# Minibinder variants against the human PACAP type I receptor

The binder covered a largely hydrophobic surface of the human pituitary adenylate cyclase-activating polypeptide (PACAP) type I receptor, rich in aromatic side chains and bordered by polar and acidic loop residues. All structures and binding effects described here were computed rather than measured, and may be mistaken.

Target sequence: MGSMAHSDGIFKKEQAMCLEKIQRANELMGFNDSSPGCPGMWDNITCWKPAHVGEMVLVSCPELFRIFNPDQDMGVVSRNCTEDGWSEPFPHYFDACGFDEYESET

Starting binder, 88 residues: DLERLIRWFRRYLRKAKRILRRMIRDRDPSFSPEEIVEEAELMIMLILRIVEQYMKDHGDDDGSELEELEELAERAIEDLKEEVADAQ

Folding the sequences together gives this model.
Amino acid sequence: MGSMAHSDGIFKKEQAMCLEKIQRANELMGFNDSSPGCPGMWDNITCWKPAHVGEMVLVSCPELFRIFNPDQDMGVVSRNCTEDGWSEPFPHYFDACGFDEYESET
Amino acid sequence: DLERLIRWFRRYLRKAKRILRRMIRDRDPSFSPEEIVEEAELMIMLILRIVEQYMKDHGDDDGSELEELEELAERAIEDLKEEVADAQ
Repeated sequence: MGSMAHSDGIFKKEQAMCLEKIQRANELMGFNDSSPGCPGMWDNITCWKPAHVGEMVLVSCPELFRIFNPDQDMGVVSRNCTEDGWSEPFPHYFDACGFDEYESET
Repeated sequence: DLERLIRWFRRYLRKAKRILRRMIRDRDPSFSPEEIVEEAELMIMLILRIVEQYMKDHGDDDGSELEELEELAERAIEDLKEEVADAQ
């Protein structure tokens, strides 16, 4: 029984904004049989812009991670657009965005 | 990789609790009790979404592992809410 309805609403707003943005971006790309690509997508965490086959897209980790480690640089996640569609995120989100606490303990 | 993810999730759940207990203890005037709970919920929801994303890509067949982690997250939030209320 989830009691995180407010926080879930914040993420749902981001999803809605992403879906609207990528719908417009997908139209501008003009994918078809002779110019194939990967449509923009929301993967539960990040809004990935559309890309042509052979391209790699990079994004920064979600800003919310700054709450855990406010002094750390944000990590980066990539995906490749392949003939078979989007690759998995690389590194995995938990490797790229789940920093160990390394604030100056000294 | 699934074992690493679960270990990561448990570790970050502990980090979320530590951060919020510090906020309660230090009585940061820039945060109300409600804001402290909201920050906890945001932190925990973020790490849970990362688990969801990974499991969808790597065989979220019946969702039992995700459901277990969701229950852990909910319990952690309830514990923090009690701690905030007790500190009032």

At the start, the binder's first helix lay along target Phe94, Gly98, Phe99 and Phe68, while its second crossed Phe11, Ile45, Leu64, Phe65 and Tyr93. Each variant was built on and compared with the baseline, the best design up to that point.

Variant 1. Tyr12Asn + Leu42Ala improved predicted affinity. In the first helix, binder Tyr12 had rested against target Phe68, Gly98 and Phe99; the smaller Asn kept only Phe99, including a hydrogen bond to its backbone. In the second helix, Ala42 gave up leucine's contact with target Ser7 and only grazed Leu64. Binder Leu20 now reached target Phe68, and binder Trp8 bonded to the Cys97 backbone. Trimming bulk may have let the helices settle better, though neither swap was tested alone. Both entered the baseline.

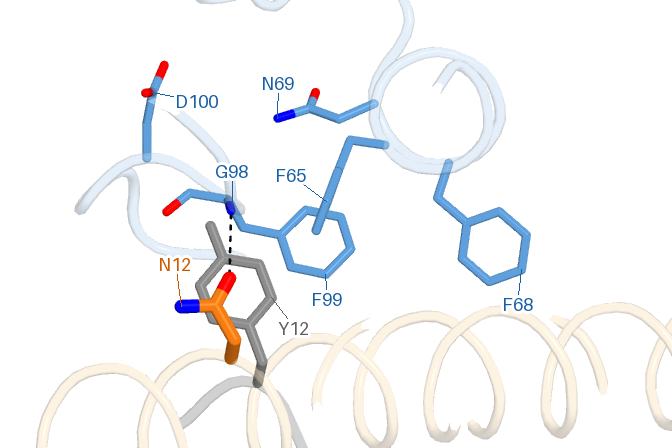
Tyr12Asn beside target Phe68, Gly98 and Phe99, with the old side chain in gray, the new one in orange and target residues in blue. Only one of the repeated predictions is pictured each time, with dashes for its possible hydrogen bonds; the discussion ignores those that don't recur across predictions.

Variant 2. Arg4Ile + Leu46Ile did not appreciably alter predicted binding. Ile4, in the binder's first helix, kept arginine's contact with target Phe94 but lost the salt bridge to Asp95. Ile46, in the second, met target Pro62, Leu64 and Phe65 just as leucine had. The salt bridge therefore looked dispensable, and either branched hydrocarbon seemed to suit position 46. The baseline was unchanged.

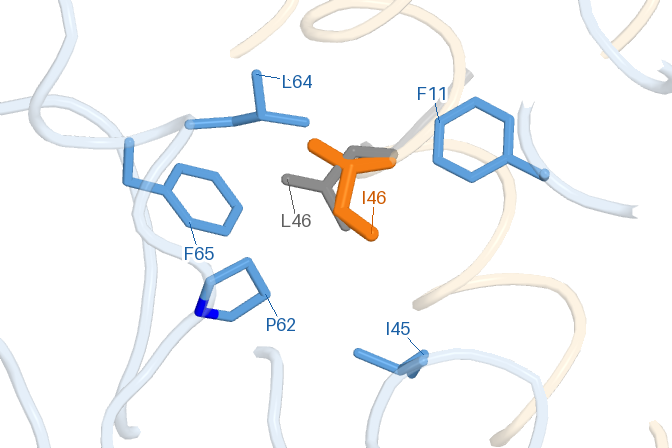
Leu46Ile among target Pro62, Leu64 and Phe65.

Variant 3. Once Glu41Ala + Gln53Glu was introduced, the modelled interaction persisted at about the same strength. In the second helix, binder Glu41 had only brushed target Ser7, so alanine had little to lose. Glu53 retained glutamine's contacts with target Ile45 and Tyr93, adding Pro89 and a salt bridge to Arg79. It also brought negative charge close to target Asp43, which may have cancelled the benefit. Neither swap was kept.

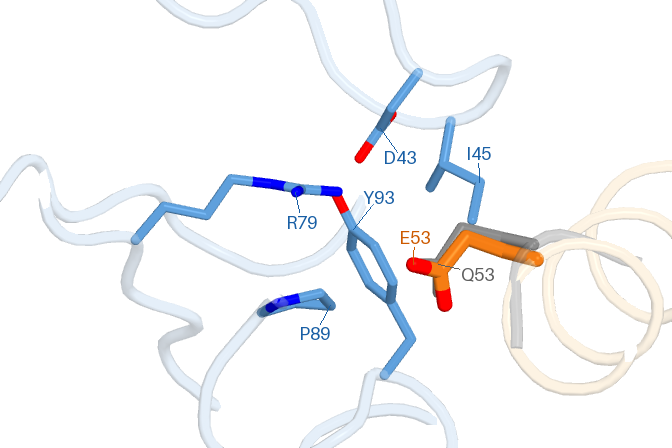
Gln53Glu near target Asp43, Ile45, Arg79 and Tyr93.

Variant 4. With Arg4Tyr + Glu39Leu, the binder was predicted to hold the target more tightly. Tyr4 stayed against target Phe94 without arginine's salt bridge to Asp95. Leu39, in the second helix, lay against target Phe68 as glutamate had. Both swaps replaced a charged side chain with a greasier one beside an aromatic ring, a plausible source of the gain, although Ile4 had brought no evident advantage earlier. Both were carried forward.

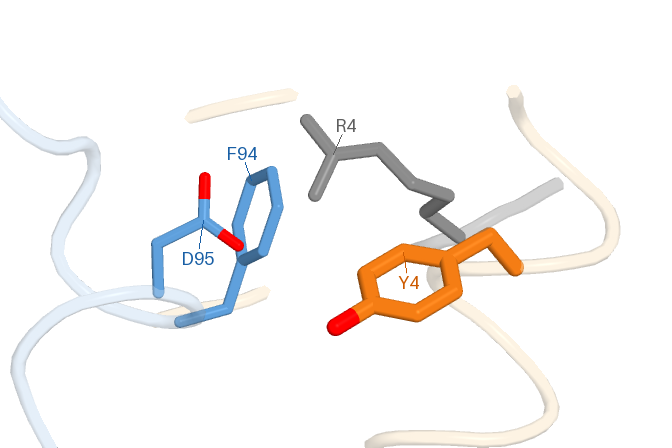
Arg4Tyr beside target Phe94 and Asp95.

Variant 5. The computed binding verdict for Arg11Lys + Arg49Leu was steady. Lys11, in the binder's first helix, preserved arginine's salt bridge to target Glu101. Leu49, in the second, touched target Phe11 as arginine had. A positive charge apparently sufficed at the former position, and a stretch of hydrocarbon at the latter. The baseline stood.

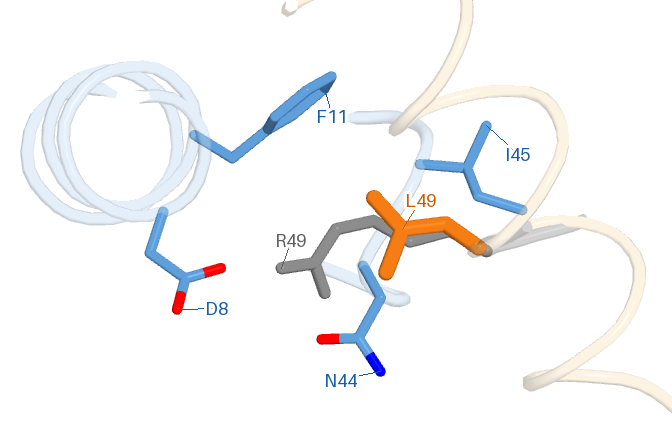
Arg49Leu near target Phe11, Asn44 and Ile45.

Variant 6. Carrying Arg49Asn + Glu78Val, the binder formed a predicted interaction that roughly matched the baseline's. Asn49 kept the contact with target Phe11 and added Asn44, hydrogen bonding to its backbone. Binder position 78, in the third helix, had no lasting target contact as either residue. Position 49 thus appeared to accept charged, nonpolar and neutral polar side chains alike. Neither swap was adopted.

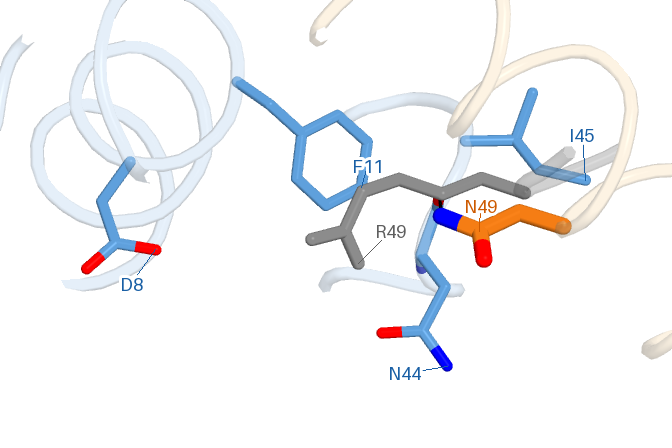
Arg49Asn near target Phe11 and Asn44.

Variant 7. Predicted affinity for His58Arg + Glu78Lys was essentially unaltered. Binder His58, in the second helix, had hydrogen bonded to target Glu88, whereas arginine found no stable partner despite its complementary charge. Position 78 again stayed clear of the target. The peripheral hydrogen bond seemed to contribute little, and the baseline remained.

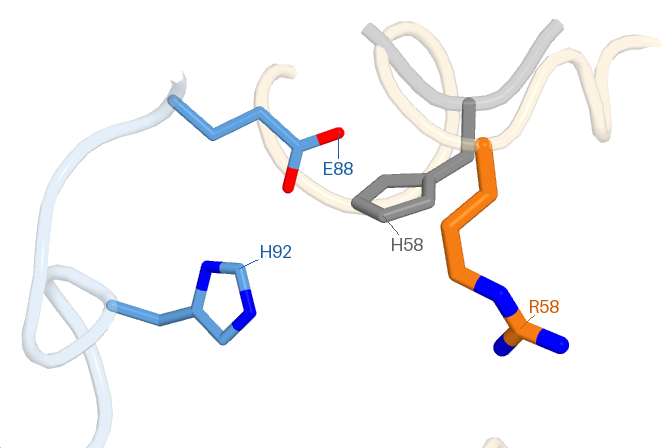
His58Arg near target Glu88 and His92.

Variant 8. In this binder, Gln53Ser + Tyr54Glu boosted predicted binding. Binder Gln53 had hydrogen bonded to target Asp43 and leaned on Ile45 and Tyr93; serine merely skimmed Ile45. Next door, Glu54 kept tyrosine's contacts with target His92 and Phe94 and added a hydrogen bond to His92. That bond may have outweighed the losses, or the smaller residue at 53 may have eased the fit. Both swaps joined the baseline.

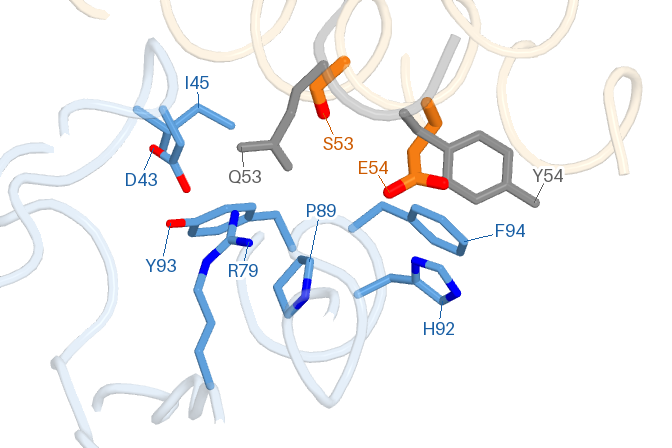
Gln53Ser + Tyr54Glu near target Asp43, Ile45, His92, Tyr93 and Phe94.

Variant 9. Once Ile19Leu + Ile50His was introduced, the predicted interaction weakened sharply, and the binder could not be placed reliably on the target. Binder Ile19, in the first helix, had touched target Phe68 and Phe99. Ile50, in the second, had nestled among target Ile45, Phe65, Tyr93 and Phe94. A polar ring in that hydrophobic pocket was the likelier culprit than the conservative swap at 19, but no dependable contacts were available to confirm it. The variant was dropped.

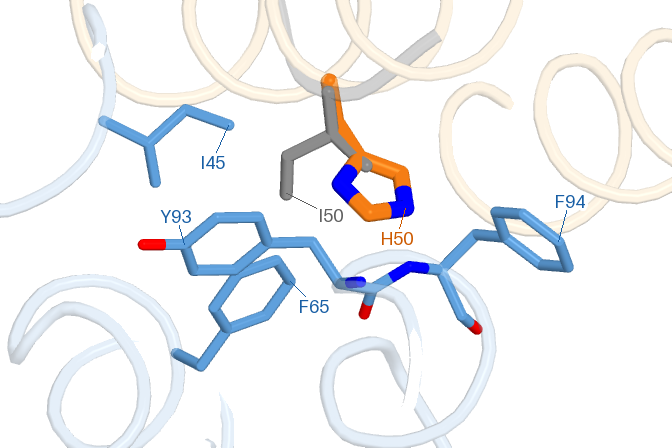
Ile50His, overlaid on the earlier design's pose, among target Ile45, Phe65, Tyr93 and Phe94.

Variant 10. With Ala16Leu + Gly63Pro, the binder was expected to bind far more loosely. Binder Ala16, in the first helix, had lightly touched target Phe68 and Phe99, and leucine engaged both more fully, while binder Ala42 lost target Ile10. Position 63, in a binder loop, stayed off the target. Leucine may have wedged the helix outward, or proline may have strained the loop; the contacts did not settle which. Neither was retained.

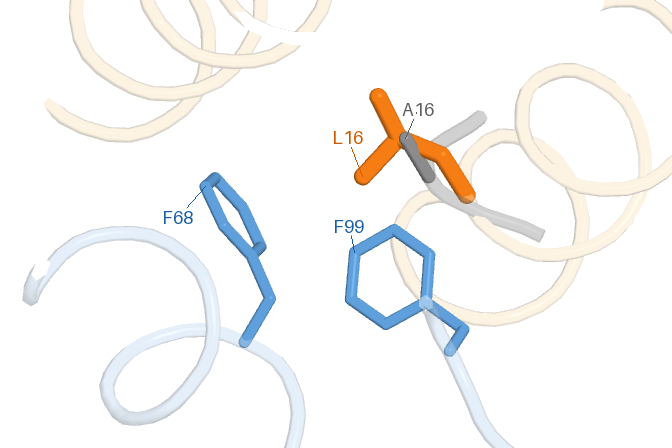
Ala16Leu beside target Phe68 and Phe99.

Variant 11. The predicted verdict for Ala16Gln + Ser53Leu was much worse binding. Gln16 pressed against target Phe68 and Phe99, and binder Ala42 again lost target Ile10. Leu53 reached target Ile45 and Tyr93, where serine had hardly made contact. Since glutamine and glutamate had both been accommodated at 53, suspicion fell more on position 16, where a second larger residue had now accompanied a steep decline. The baseline was kept.

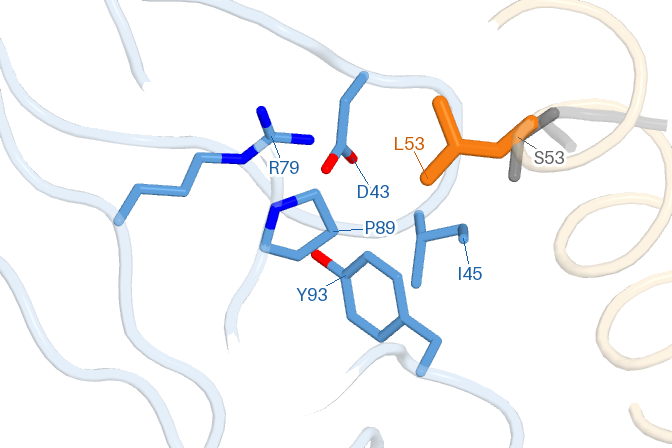
Ser53Leu near target Ile45 and Tyr93.

Variant 12. Carrying Glu38Phe + Met43Phe, the binder formed a weaker modelled interaction than the baseline. In the second helix, Phe38 settled against target Ile10, which glutamate had only grazed, while binder Ala42 lost that partner. Phe43 met the same target residues as methionine: Leu64, Phe65, Phe68 and Phe99. The contacts offered no clear explanation, though a rigid ring may have fitted less well than flexible methionine. The swaps were discarded.

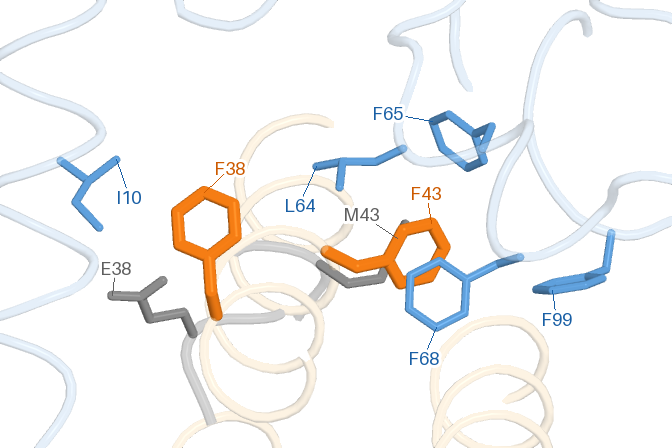
Glu38Phe + Met43Phe near target Ile10, Leu64, Phe65, Phe68 and Phe99.

Variant 13. Predicted affinity for Met43His + Glu54Tyr was severely compromised. Binder His43 kept target Phe65 and Phe68 but lost Leu64 and Phe99, putting a polar ring in a nonpolar hollow. Restoring Tyr54 preserved contact with target His92 and Phe94 but removed the hydrogen bond to His92. Either could have contributed, although earlier baselines had tolerated tyrosine, which pointed toward histidine. Neither swap went forward.

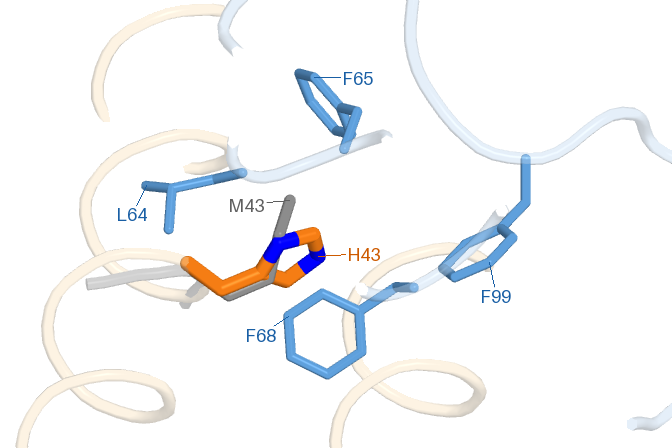
Met43His among target Leu64, Phe65, Phe68 and Phe99.

Variant 14. Leu20Phe + Leu46Lys greatly reduced predicted binding. Phe20, in the binder's first helix, touched target Phe68 as leucine had. Lys46 kept target Pro62 but left Leu64 and Phe65, instead forming a salt bridge with Glu14 and a hydrogen bond to the Ile45 backbone. These polar links probably could not repay the lost hydrophobic packing, which isoleucine had preserved at this position. The baseline stayed in place.

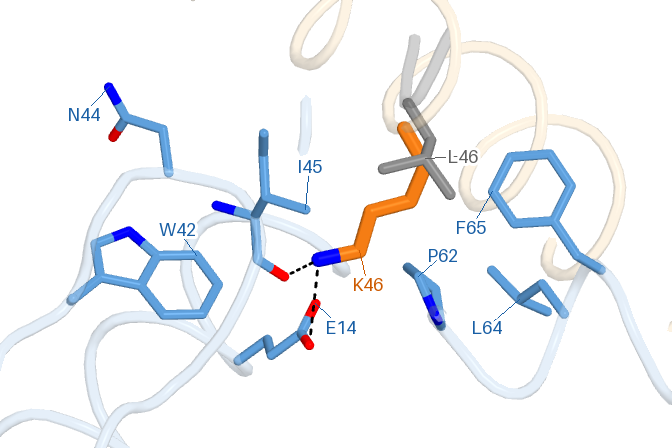
Leu46Lys near target Glu14, Ile45, Pro62, Leu64 and Phe65.

Variant 15. Once Ile50Ala + Glu54Asp was introduced, the computed interaction weakened greatly. Binder Ala50 reached only target Tyr93, losing Ile45, Phe65 and Phe94 and presumably leaving a cavity. Asp54 retained the hydrogen bond to target His92 and the contact with Phe94, but its charge sat near Glu88. The underfilled pocket seemed the larger cost, with repulsion possibly adding to it. The variant was set aside.

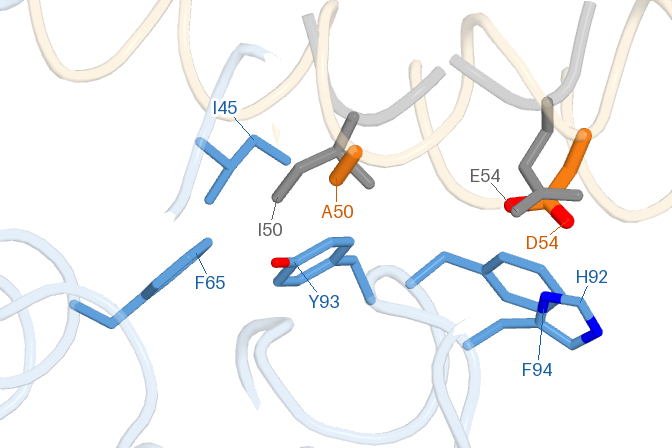
Ile50Ala + Glu54Asp near target Ile45, Phe65, His92, Tyr93 and Phe94.

Variant 16. With Ile47Arg + Ile50Phe, predicted binding was far looser, and no trustworthy arrangement of the complex emerged. Binder Ile47, in the second helix, had just reached target Phe99, so arginine introduced a long, charged side chain beside the hydrophobic patch. Phenylalanine may also have been too bulky for the pocket that held Ile50. Their effects could not be separated, and neither was kept.

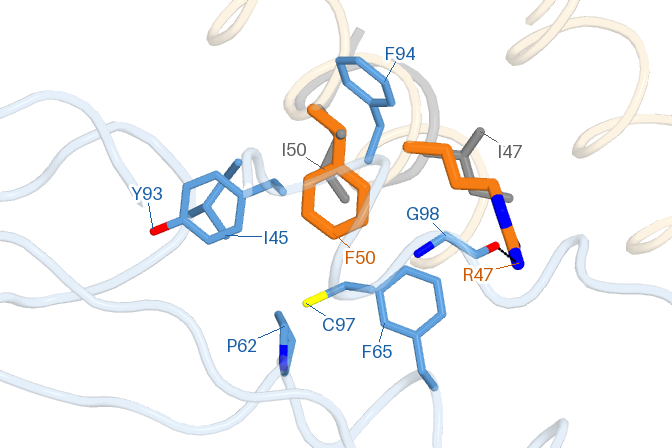
Ile47Arg + Ile50Phe near target Ile45, Phe65, Tyr93 and Phe94.

Variant 17. The predicted binding verdict for Leu39Trp + Met45Thr was worse. Binder Trp39 kept leucine's contact with target Phe68 and added Ile67. In the same helix, Thr45 hydrogen bonded to target Ser7 and touched Phe11, where methionine had no consistent partner. These added contacts did not explain the decline, although threonine's poor helix propensity or tryptophan's bulk might have. The baseline was retained.

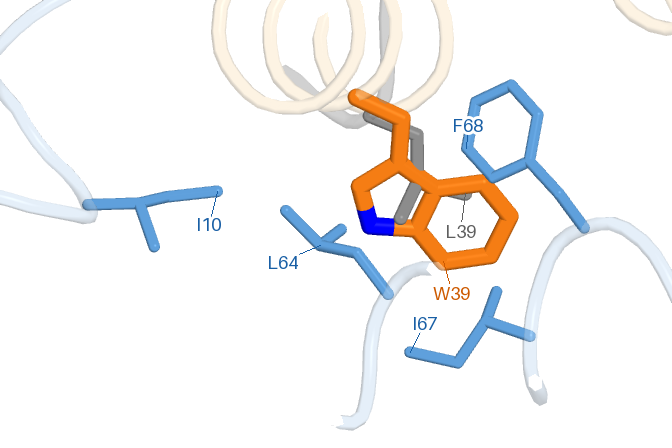
Leu39Trp near target Leu64, Ile67 and Phe68.

The best design overall was variant 8, carrying Arg4Tyr + Tyr12Asn + Glu39Leu + Leu42Ala + Gln53Ser + Tyr54Glu. Its predicted binding was far better than that of the starting binder, and its interface was modelled with confidence.

Final sequence: DLEYLIRWFRRNLRKAKRILRRMIRDRDPSFSPEEIVELAEAMIMLILRIVESEMKDHGDDDGSELEELEELAERAIEDLKEEVADAQ

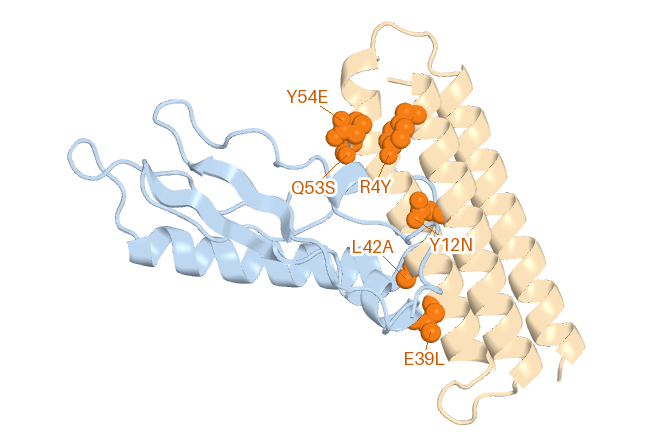
The final complex, with the target in pale blue, the binder in pale orange and the side chains that differ from the start as orange spheres.

The predictions favored a closely fitted aliphatic core on the binder's second helix: Ile50 among target Ile45, Phe65, Tyr93 and Phe94; leucine or isoleucine at 46 against Pro62, Leu64 and Phe65; and flexible Met43 among Leu64, Phe65, Phe68 and Phe99. Around that core, binder Tyr4, Leu5 and Trp8 covered target Phe94, while Ile19, Leu20 and Leu39 covered Phe68.

At the rim, the favored designs had small residues at binder positions 16, 42 and 53, and polar side chains with nearby partners: Asn12 at the target's Phe99 backbone, Glu54 at His92, and arginine or lysine at 11 facing Glu101. Binder positions 41, 49, 58 and 78 appeared permissive. With the caveat that every swap was tested in a pair, the predictions argued against polar or charged residues at 43, 46 and 47, against smaller or ring-bearing replacements for Ile50, and against added bulk at 16, 39 or 43, even where it preserved or extended contact with the target.